# Designing a nanobody against ribosome-binding factor A

The target is bacterial ribosome-binding factor A: MCESTALLHYMQAAGSMMRQFKRSQRLGGQILRDISLLLERDLADVAPGMLTFTHVKLTNDLQHAKIYYSFLGTQENRRLVEEYLAREKWRIRSRIGKQLRVRNIPEIEFKFDPSIEEGLRIEQLLNEINSENTQE

The starting nanobody, numbered sequentially along its chain, is: QVQLQESGGGLVQPGGSLRLSCAASGFTSRSGRSSWVRQAPGEGREWVSSIKLSNDKKYYADSVKGRFTIARDNVKNTLYLLMDSLKSDDTAVYYCARKGAPYFGFSWGQGTQVTVSS

Backbone model:
Amino acid sequence: MCESTALLHYMQAAGSMMRQFKRSQRLGGQILRDISLLLERDLADVAPGMLTFTHVKLTNDLQHAKIYYSFLGTQENRRLVEEYLAREKWRIRSRIGKQLRVRNIPEIEFKFDPSIEEGLRIEQLLNEINSENTQE
Amino acid sequence: QVQLQESGGGLVQPGGSLRLSCAASGFTSRSGRSSWVRQAPGEGREWVSSIKLSNDKKYYADSVKGRFTIARDNVKNTLYLLMDSLKSDDTAVYYCARKGAPYFGFSWGQGTQVTVSS
């Protein structure tokens, strides 16, 4: 039978890469749901304000996850949130890992996303870019 | 998907009071926080108050502490903001924010205008 032709081998490799990409996208979405539920249930009340997780970028090899969060509150309370996420990173990773049912839990990194705080300002900057050629 | 409708805004004198309501329809999370946020013209959004749905713990920005009270009615699926001792600095559009399902962020209403005019 056709064990391997150059075309068949190429098609199998492309299919495998697409399946890995789709798996990383599904797991990234699951991490987002799980961390959001964790925040709603068991995370300590660190500071007054609105904290939300906005998206997760998980690498295709499933080894690294960037977890984006947004916060609306005072600058002091934002710093308390950042300290909490850094301090609790191991516990948060462990609890996410239990939900994922994977042996190798991805390393996590929290990244700030200003989308809640800067919604109007971002729209103003986009209007300026459209009327001017700021190439950055 | 959750739909939110704020109401109860209006024009009021300094020192006056208003009660804002936020009716929610559709699916809402039974845990997490529900919040009030305001935006004055030309300014960014300012967090005002939140309530933790699991235990009714209430949180306020320093600028409104002692004057505003957040409350909820789970039967009516409605969030309230009771505003007393209003000041001109409280003039803004007030939005409620809640999470729905599938979760991917806060849903916001259209807002209700509060104007405090001396």

All structures and effects on binding here are a prediction model's estimates, not measurements.

## Round 1: Gly32 to Thr

Gly32, in the binder's CDR1 loop, only grazes target Glu40. Is a Thr variant worth pursuing? Yes, it is predicted to bind better, and it becomes the parent sequence for the next mutation. Thr32 also just grazes Glu40, so contacts do not explain the gain. Replacing flexible glycine may steady the loop.

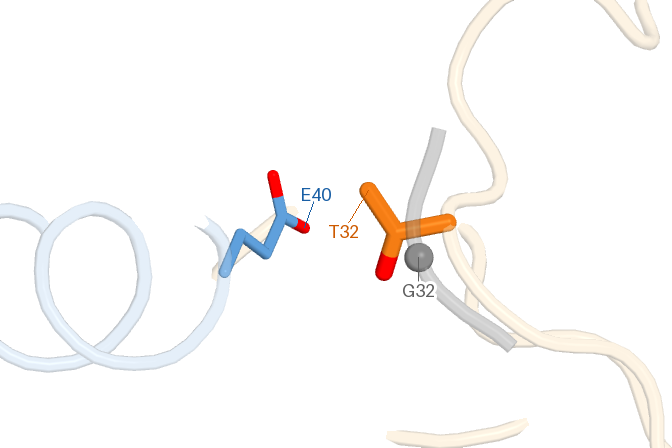
Gly32 to Thr beside target Glu40, with the old binder laid onto the new pose: old residue gray, new orange, target blue. Throughout, dashed lines are the polar contacts of just the one model drawn; only those that persist from model to model count as bonds in the text.

## Round 2: Lys99 to Met

Lys99 in CDR3 brushes target Glu40, Leu51 and Thr52. Which way does Met shift affinity? Downward, the model predicts, so Lys stays. The binder repositions, with Met99 against target Met50 and Thr52. That packing perhaps fails to make up for losing a positive charge near acidic Glu40.

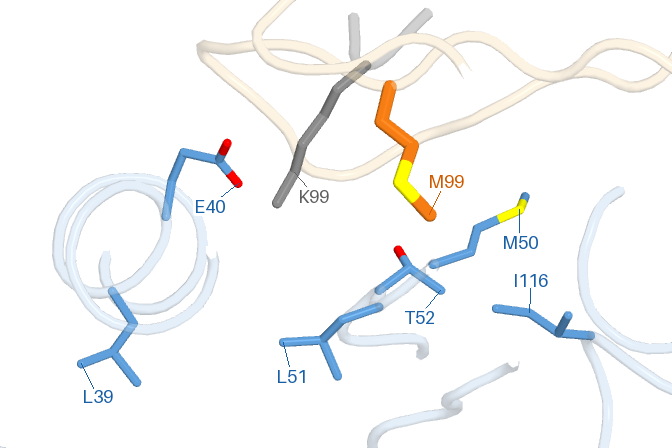
Lys99 to Met, with target Glu40, Met50, Leu51 and Thr52.

## Round 3: Lys57 to Gln

Lys57 in CDR2 forms a salt bridge with target Asp45. How would you characterise the effect of Gln here? Neutral: predicted binding is about the same, and the parent sequence keeps Lys. Gln57 finds no lasting partner, while binder Phe104 gains contact with target Leu32. The bridge may be worth little, or the new contact may offset its loss.

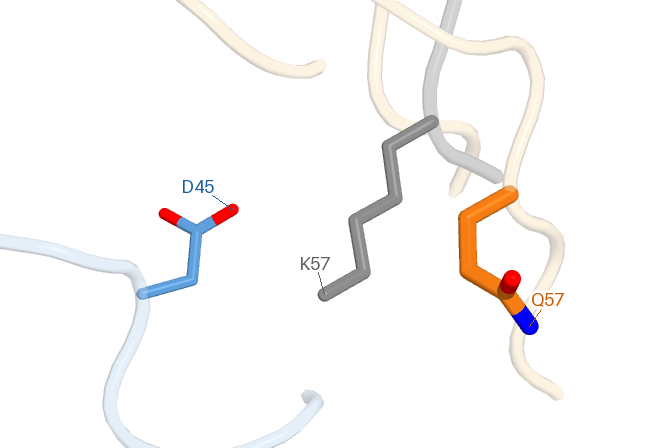
Lys57 to Gln, with target Asp45.

## Round 4: Phe106 to Arg

Phe106 in CDR3 rests on target Met50 and Thr52. Is the Arg variant going to bind worse? Yes, far worse in the prediction, and it is dropped. The model cannot place this binder reliably, so its contacts are unknown. A charged side chain probably suits this largely nonpolar spot much less than an aromatic ring does.

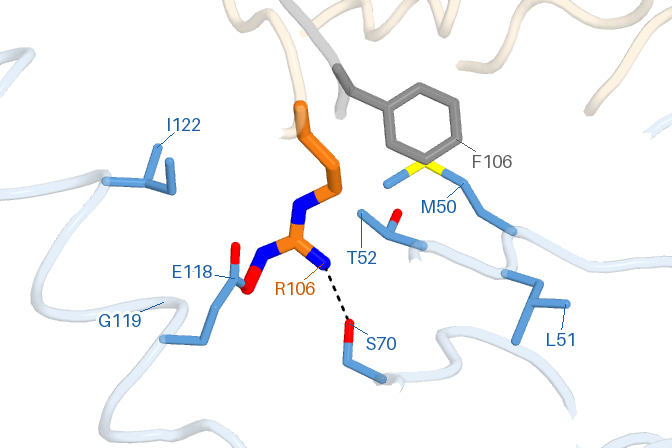
Phe106 to Arg, with target residues including Met50, Leu51 and Thr52.

## Round 5: Tyr59 to Leu

Tyr59 in CDR2 lies against target Asp45 and Pro48, hydrogen bonding to the former. Is Leu worth pursuing here? No, it is expected to bind worse, so Tyr remains. Leu59 retains only the Pro48 contact. Shorter and lacking a hydroxyl, it apparently does just part of tyrosine's job.

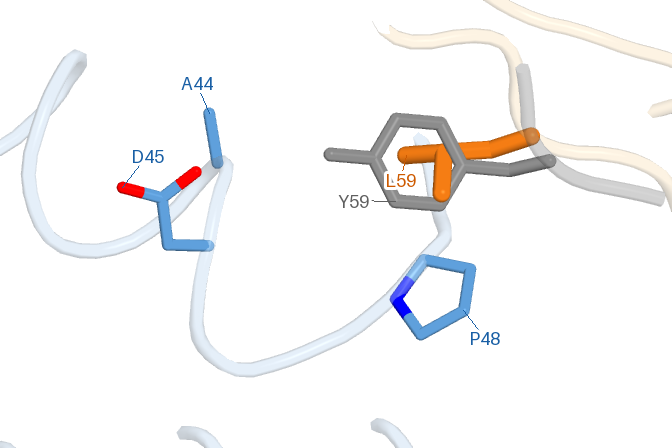
Tyr59 to Leu, with target Ala44, Asp45 and Pro48.

## Round 6: Arg33 to Asp

Arg33 in CDR1 makes a salt bridge with target Asp45 and a hydrogen bond to the backbone of target Gly49. In which direction does Asp move affinity? Upward, by prediction, and Asp33 joins the parent sequence.

The pose changes, bringing binder Asp33 and Lys99 against target Met50, which loses contact with framework residues Val37, Trp47 and Trp108. Binder Ser50 now meets target Gly49. The shorter side chain may allow a fit that outweighs the lost bonds.

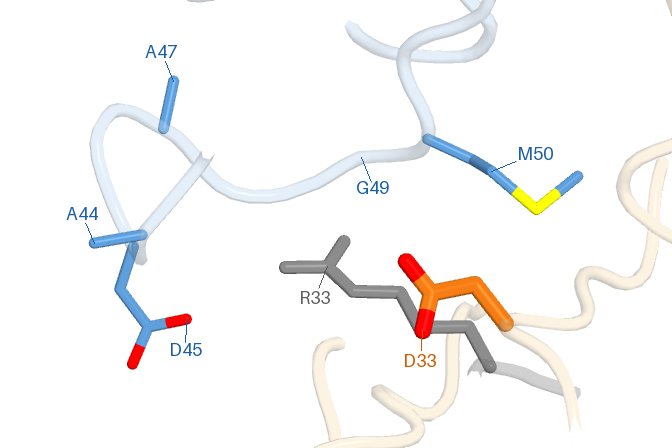
Arg33 to Asp, with target Asp45, Gly49 and Met50.

## Round 7: Ser50 to Trp

Ser50 in CDR2 sits against target Gly49. What effect does Trp have on binding? A strongly unfavourable one in the model, so Ser is kept. Trp50 spreads over target Pro48, Gly49 and Met50, but hydrogen bonds vanish between binder Tyr59 and target Asp45, and between binder Gly105 and target Phe53. The large ring probably crowds a snug part of the interface.

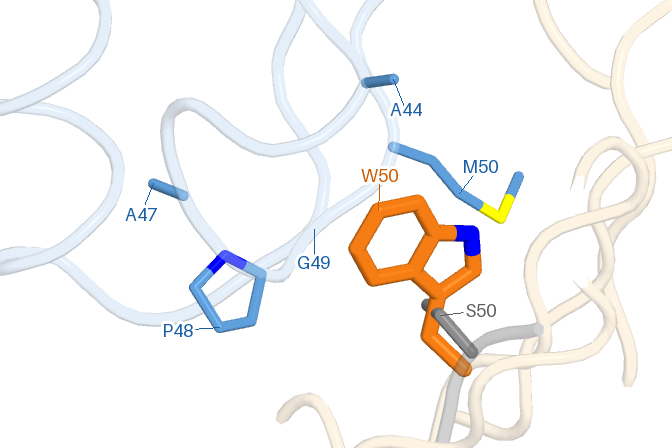
Ser50 to Trp, with target Pro48, Gly49 and Met50.

## Round 8: Arg98 to Phe

Arg98 in CDR3 scarcely reaches target Met50. Will the Phe variant bind worse? No, about equally by prediction, and the parent sequence stands. Phe98 is just as marginal, suggesting that this side chain contributes little. The same hydrogen bonds disappear as in round 7, so their loss alone is unlikely to explain that round's large drop.

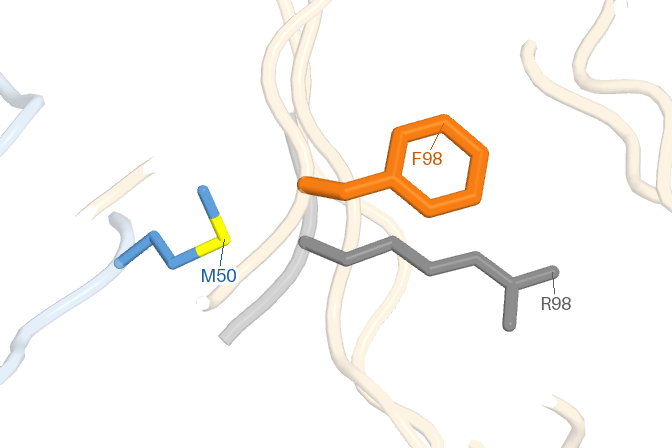
Arg98 to Phe, with target Met50.

## Round 9: Lys57 to Asn

In the current parent sequence, Lys57 of CDR2 has no stable target contact. Is Asn worth pursuing? Not for binding, which is computed to be essentially unchanged, so Lys stays. Asn57 only skims target Asp45. Together with the Gln result, this suggests a tolerant position.

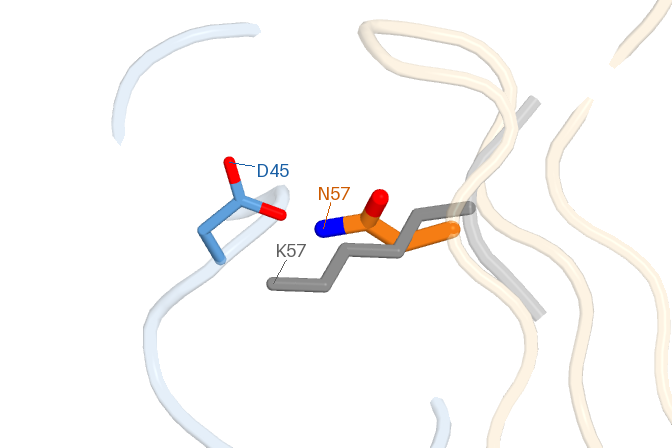
Lys57 to Asn, with target Asp45.

## Round 10: Phe104 to Pro and Gly105 to Gln

In CDR3, Phe104 touches target Leu32, while the Gly105 backbone hydrogen bonds to target Thr52 and the Phe53 backbone. Which way do Pro104 and Gln105 together shift affinity? Predicted affinity drops, and the pair is set aside.

The binder moves: Pro104 meets target Leu32 and Thr54 and bonds through its backbone to Thr52, but Gln105 holds no consistent contact. Disturbed pairing with this target strand may be the cost, though neither mutation can be blamed alone.

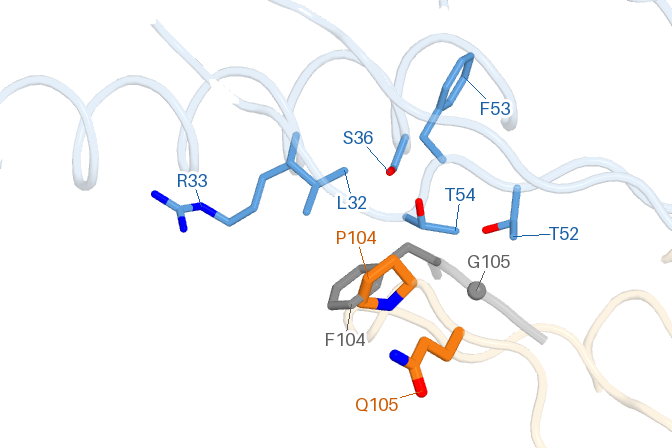
Phe104 to Pro and Gly105 to Gln, with target Leu32, Thr52, Phe53 and Thr54.

## Round 11: Phe104 to Pro and Phe106 to Tyr

Binder Phe104 leans on target Leu32, and binder Phe106 nestles among target Met50, Thr52, Ser70, Leu72 and Ile116. How would you characterise Pro104 combined with Tyr106? Unfavourable: modelled binding suffers, and the parent sequence is retained.

In an altered pose, Pro104 touches target Leu37, and Tyr106 keeps only target Met50. Rigid proline, common to this round and the previous one, may distort CDR3, but that is not tested separately.

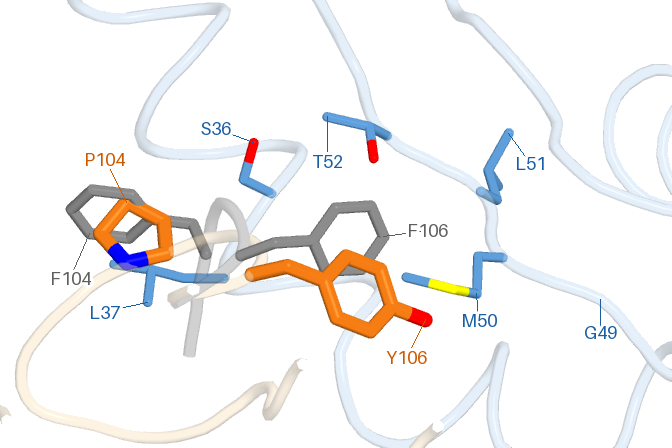
Phe104 to Pro and Phe106 to Tyr, with target Leu37, Met50 and Thr52, the old binder laid onto the new pose.

## Round 12: Asn55 to Arg

Asn55 in CDR2 hydrogen bonds to target Asp45. Is the Arg variant going to bind worse? No, it is expected to bind about equally, and Asn stays. Despite its positive charge, Arg55 settles on no target residue. The lost bond may be one that water readily replaces.

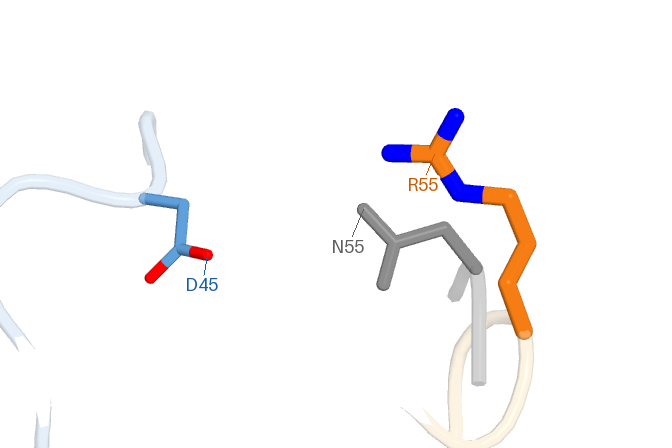
Asn55 to Arg, with target Asp45.

## Round 13: Asp33 to Trp and Phe104 to Pro

Asp33 in CDR1 contacts target Met50, and Phe104 in CDR3 contacts target Leu32. Is a variant with Trp33 and Pro104 worth pursuing? No, it is predicted to bind far worse and is discarded.

The binder shifts, leaving Trp33 on target Ala44 and Pro104 hardly reaching target Thr54. Added bulk in CDR1 could compound a stiffened CDR3, although the two effects cannot be separated.

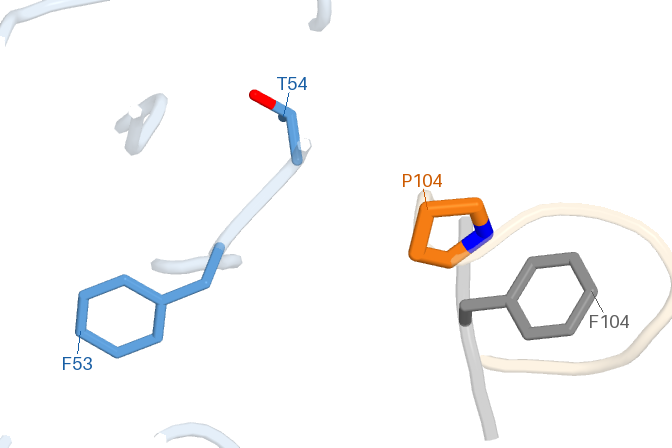
Phe104 to Pro, with target Phe53 and Thr54, the old binder laid onto the new pose.

## Round 14: Gly105 to Gln and Phe106 to Tyr

Binder Gly105 bonds through its backbone to target Thr52 and Phe53, while binder Phe106 lies among target Met50, Thr52, Ser70, Leu72 and Ile116. In which direction do Gln105 and Tyr106 move affinity? Upward in the prediction, and both enter the parent sequence.

Gln105 hydrogen bonds to the target backbone at Phe53. Tyr106 does so at Leu51 while still covering target Met50, Thr52 and Ile116. Elsewhere, binder Thr32 gains a hydrogen bond to target Glu40, and binder Val37 returns to target Met50 as Asp33 leaves it. The pair plausibly satisfies the strand's polar backbone while preserving aromatic packing. Each mutation previously appeared alongside Pro104, which adds to the suspicion on proline.

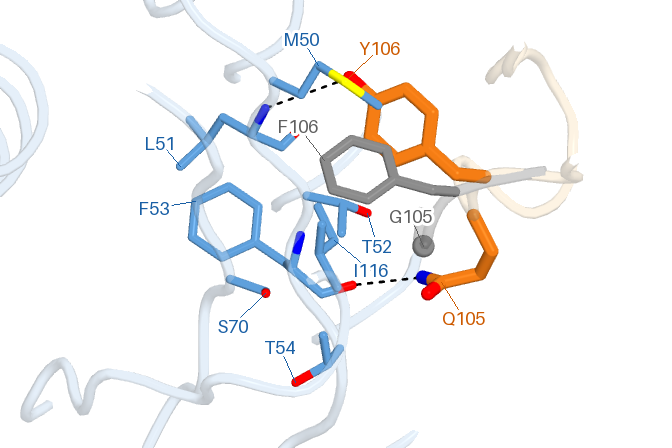
Gly105 to Gln and Phe106 to Tyr, with target Met50, Leu51, Thr52, Phe53 and Ile116.

## Round 15: Ser35 to Phe

Ser35 in CDR1 abuts target Met50. What is the effect of Phe here? Very unfavourable: computed binding falls sharply, so Ser remains. Phe35 still touches Met50, but the pose moves, separating binder Thr32 from target Glu40 and binder Val37 from target Met50. Although phenylalanine often pairs well with methionine, there seems to be too little room.

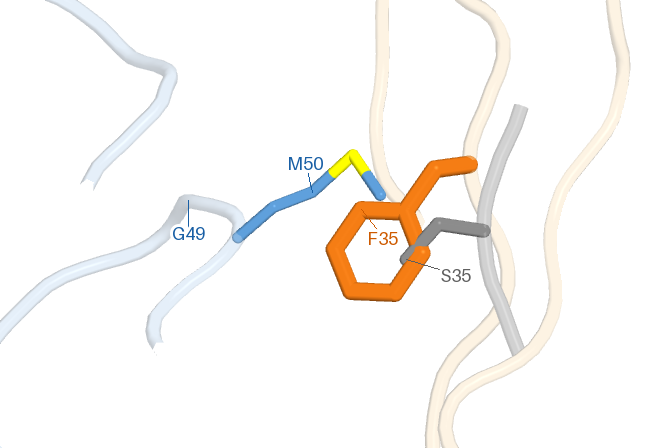
Ser35 to Phe, with target Gly49 and Met50.

## Round 16: Ser35 to Met and Ser50 to Phe

Binder Ser35 rests against target Met50, and binder Ser50 lightly brushes target Gly49 and Met50. Will replacing them with Met and Phe, respectively, weaken binding? Yes, greatly, according to the model, and both serines stay. No dependable pose emerges. Crowding would fit the earlier results at both positions, but each mutation's share is unknown.

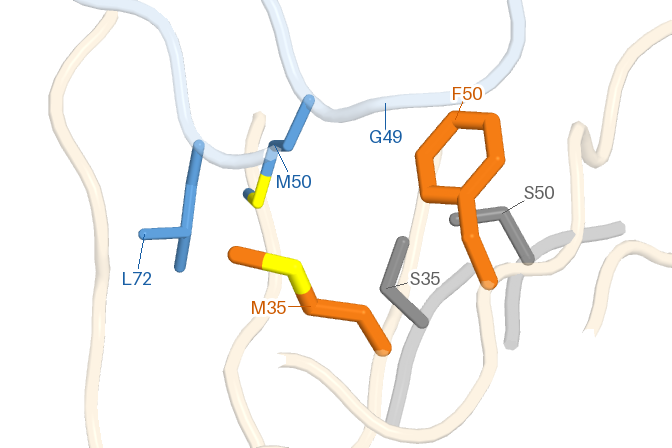
Ser35 to Met and Ser50 to Phe, with target Gly49, Met50 and Leu72.

## Round 17: Tyr106 to Phe

Binder Tyr106 covers target Met50, Thr52 and Ile116 and hydrogen bonds to the target's Leu51 backbone. Is Phe worth pursuing with Gln105 in place? No, it is predicted to bind worse, so Tyr is kept.

Phe106 touches all those residues plus target Leu72, but the hydrogen bond is gone, the pose changes, and binder Thr32 loses target Glu40. This mutation isolates the hydroxyl, which appears to help position the binder.

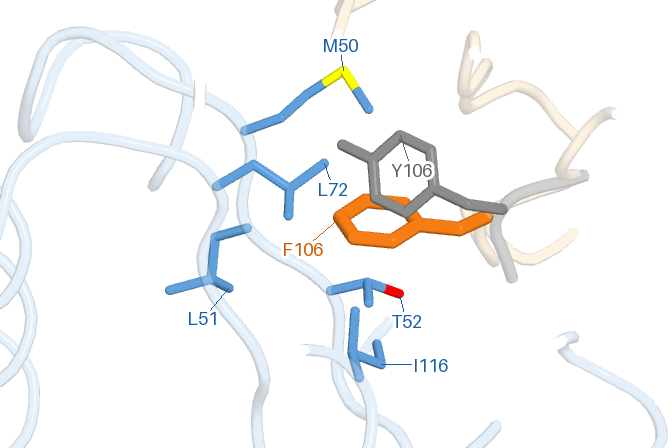
Tyr106 to Phe, with target Met50, Leu51, Thr52, Leu72 and Ile116.

## What this target wants from a binder

The best design combines Gly32 to Thr, Arg33 to Asp, Gly105 to Gln and Phe106 to Tyr. Its interface is confidently modelled, and it is predicted to bind far better than the starting nanobody.

Its sequence is: QVQLQESGGGLVQPGGSLRLSCAASGFTSRSTDSSWVRQAPGEGREWVSSIKLSNDKKYYADSVKGRFTIARDNVKNTLYLLMDSLKSDDTAVYYCARKGAPYFQYSWGQGTQVTVSS

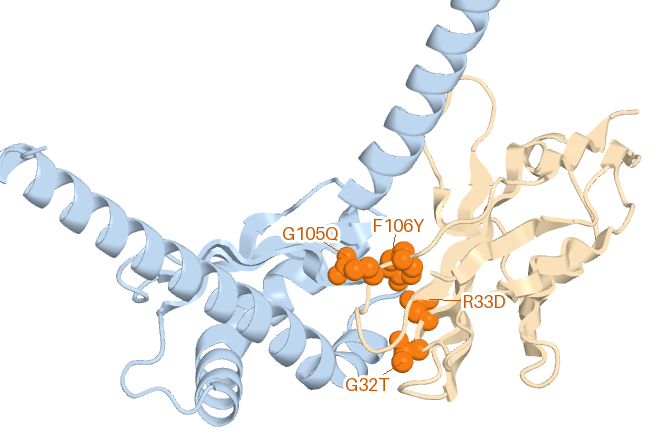
The final complex, target pale blue and binder pale orange, with side chains that differ from the start as orange spheres.

The predictions favour surrounding target Met50 with binder Val37, Trp47, Tyr106 and Trp108, while keeping binder positions 35 and 50 small. Along the target strand from Leu51 to Phe53, they favour packing combined with hydrogen bonds, supplied by Phe104, Gln105 and Tyr106. Near the target's acidic Glu40 they prefer binder Thr32 and a positive Lys99, and beside target Pro48 the ring and hydroxyl of Tyr59. At binder position 33, short Asp is preferred to Arg, whereas positions 55, 57 and 98 tolerate the replacements tried.

The predictions argue against bulk at binder positions 35 and 50, Arg at 106, and combinations containing Pro104.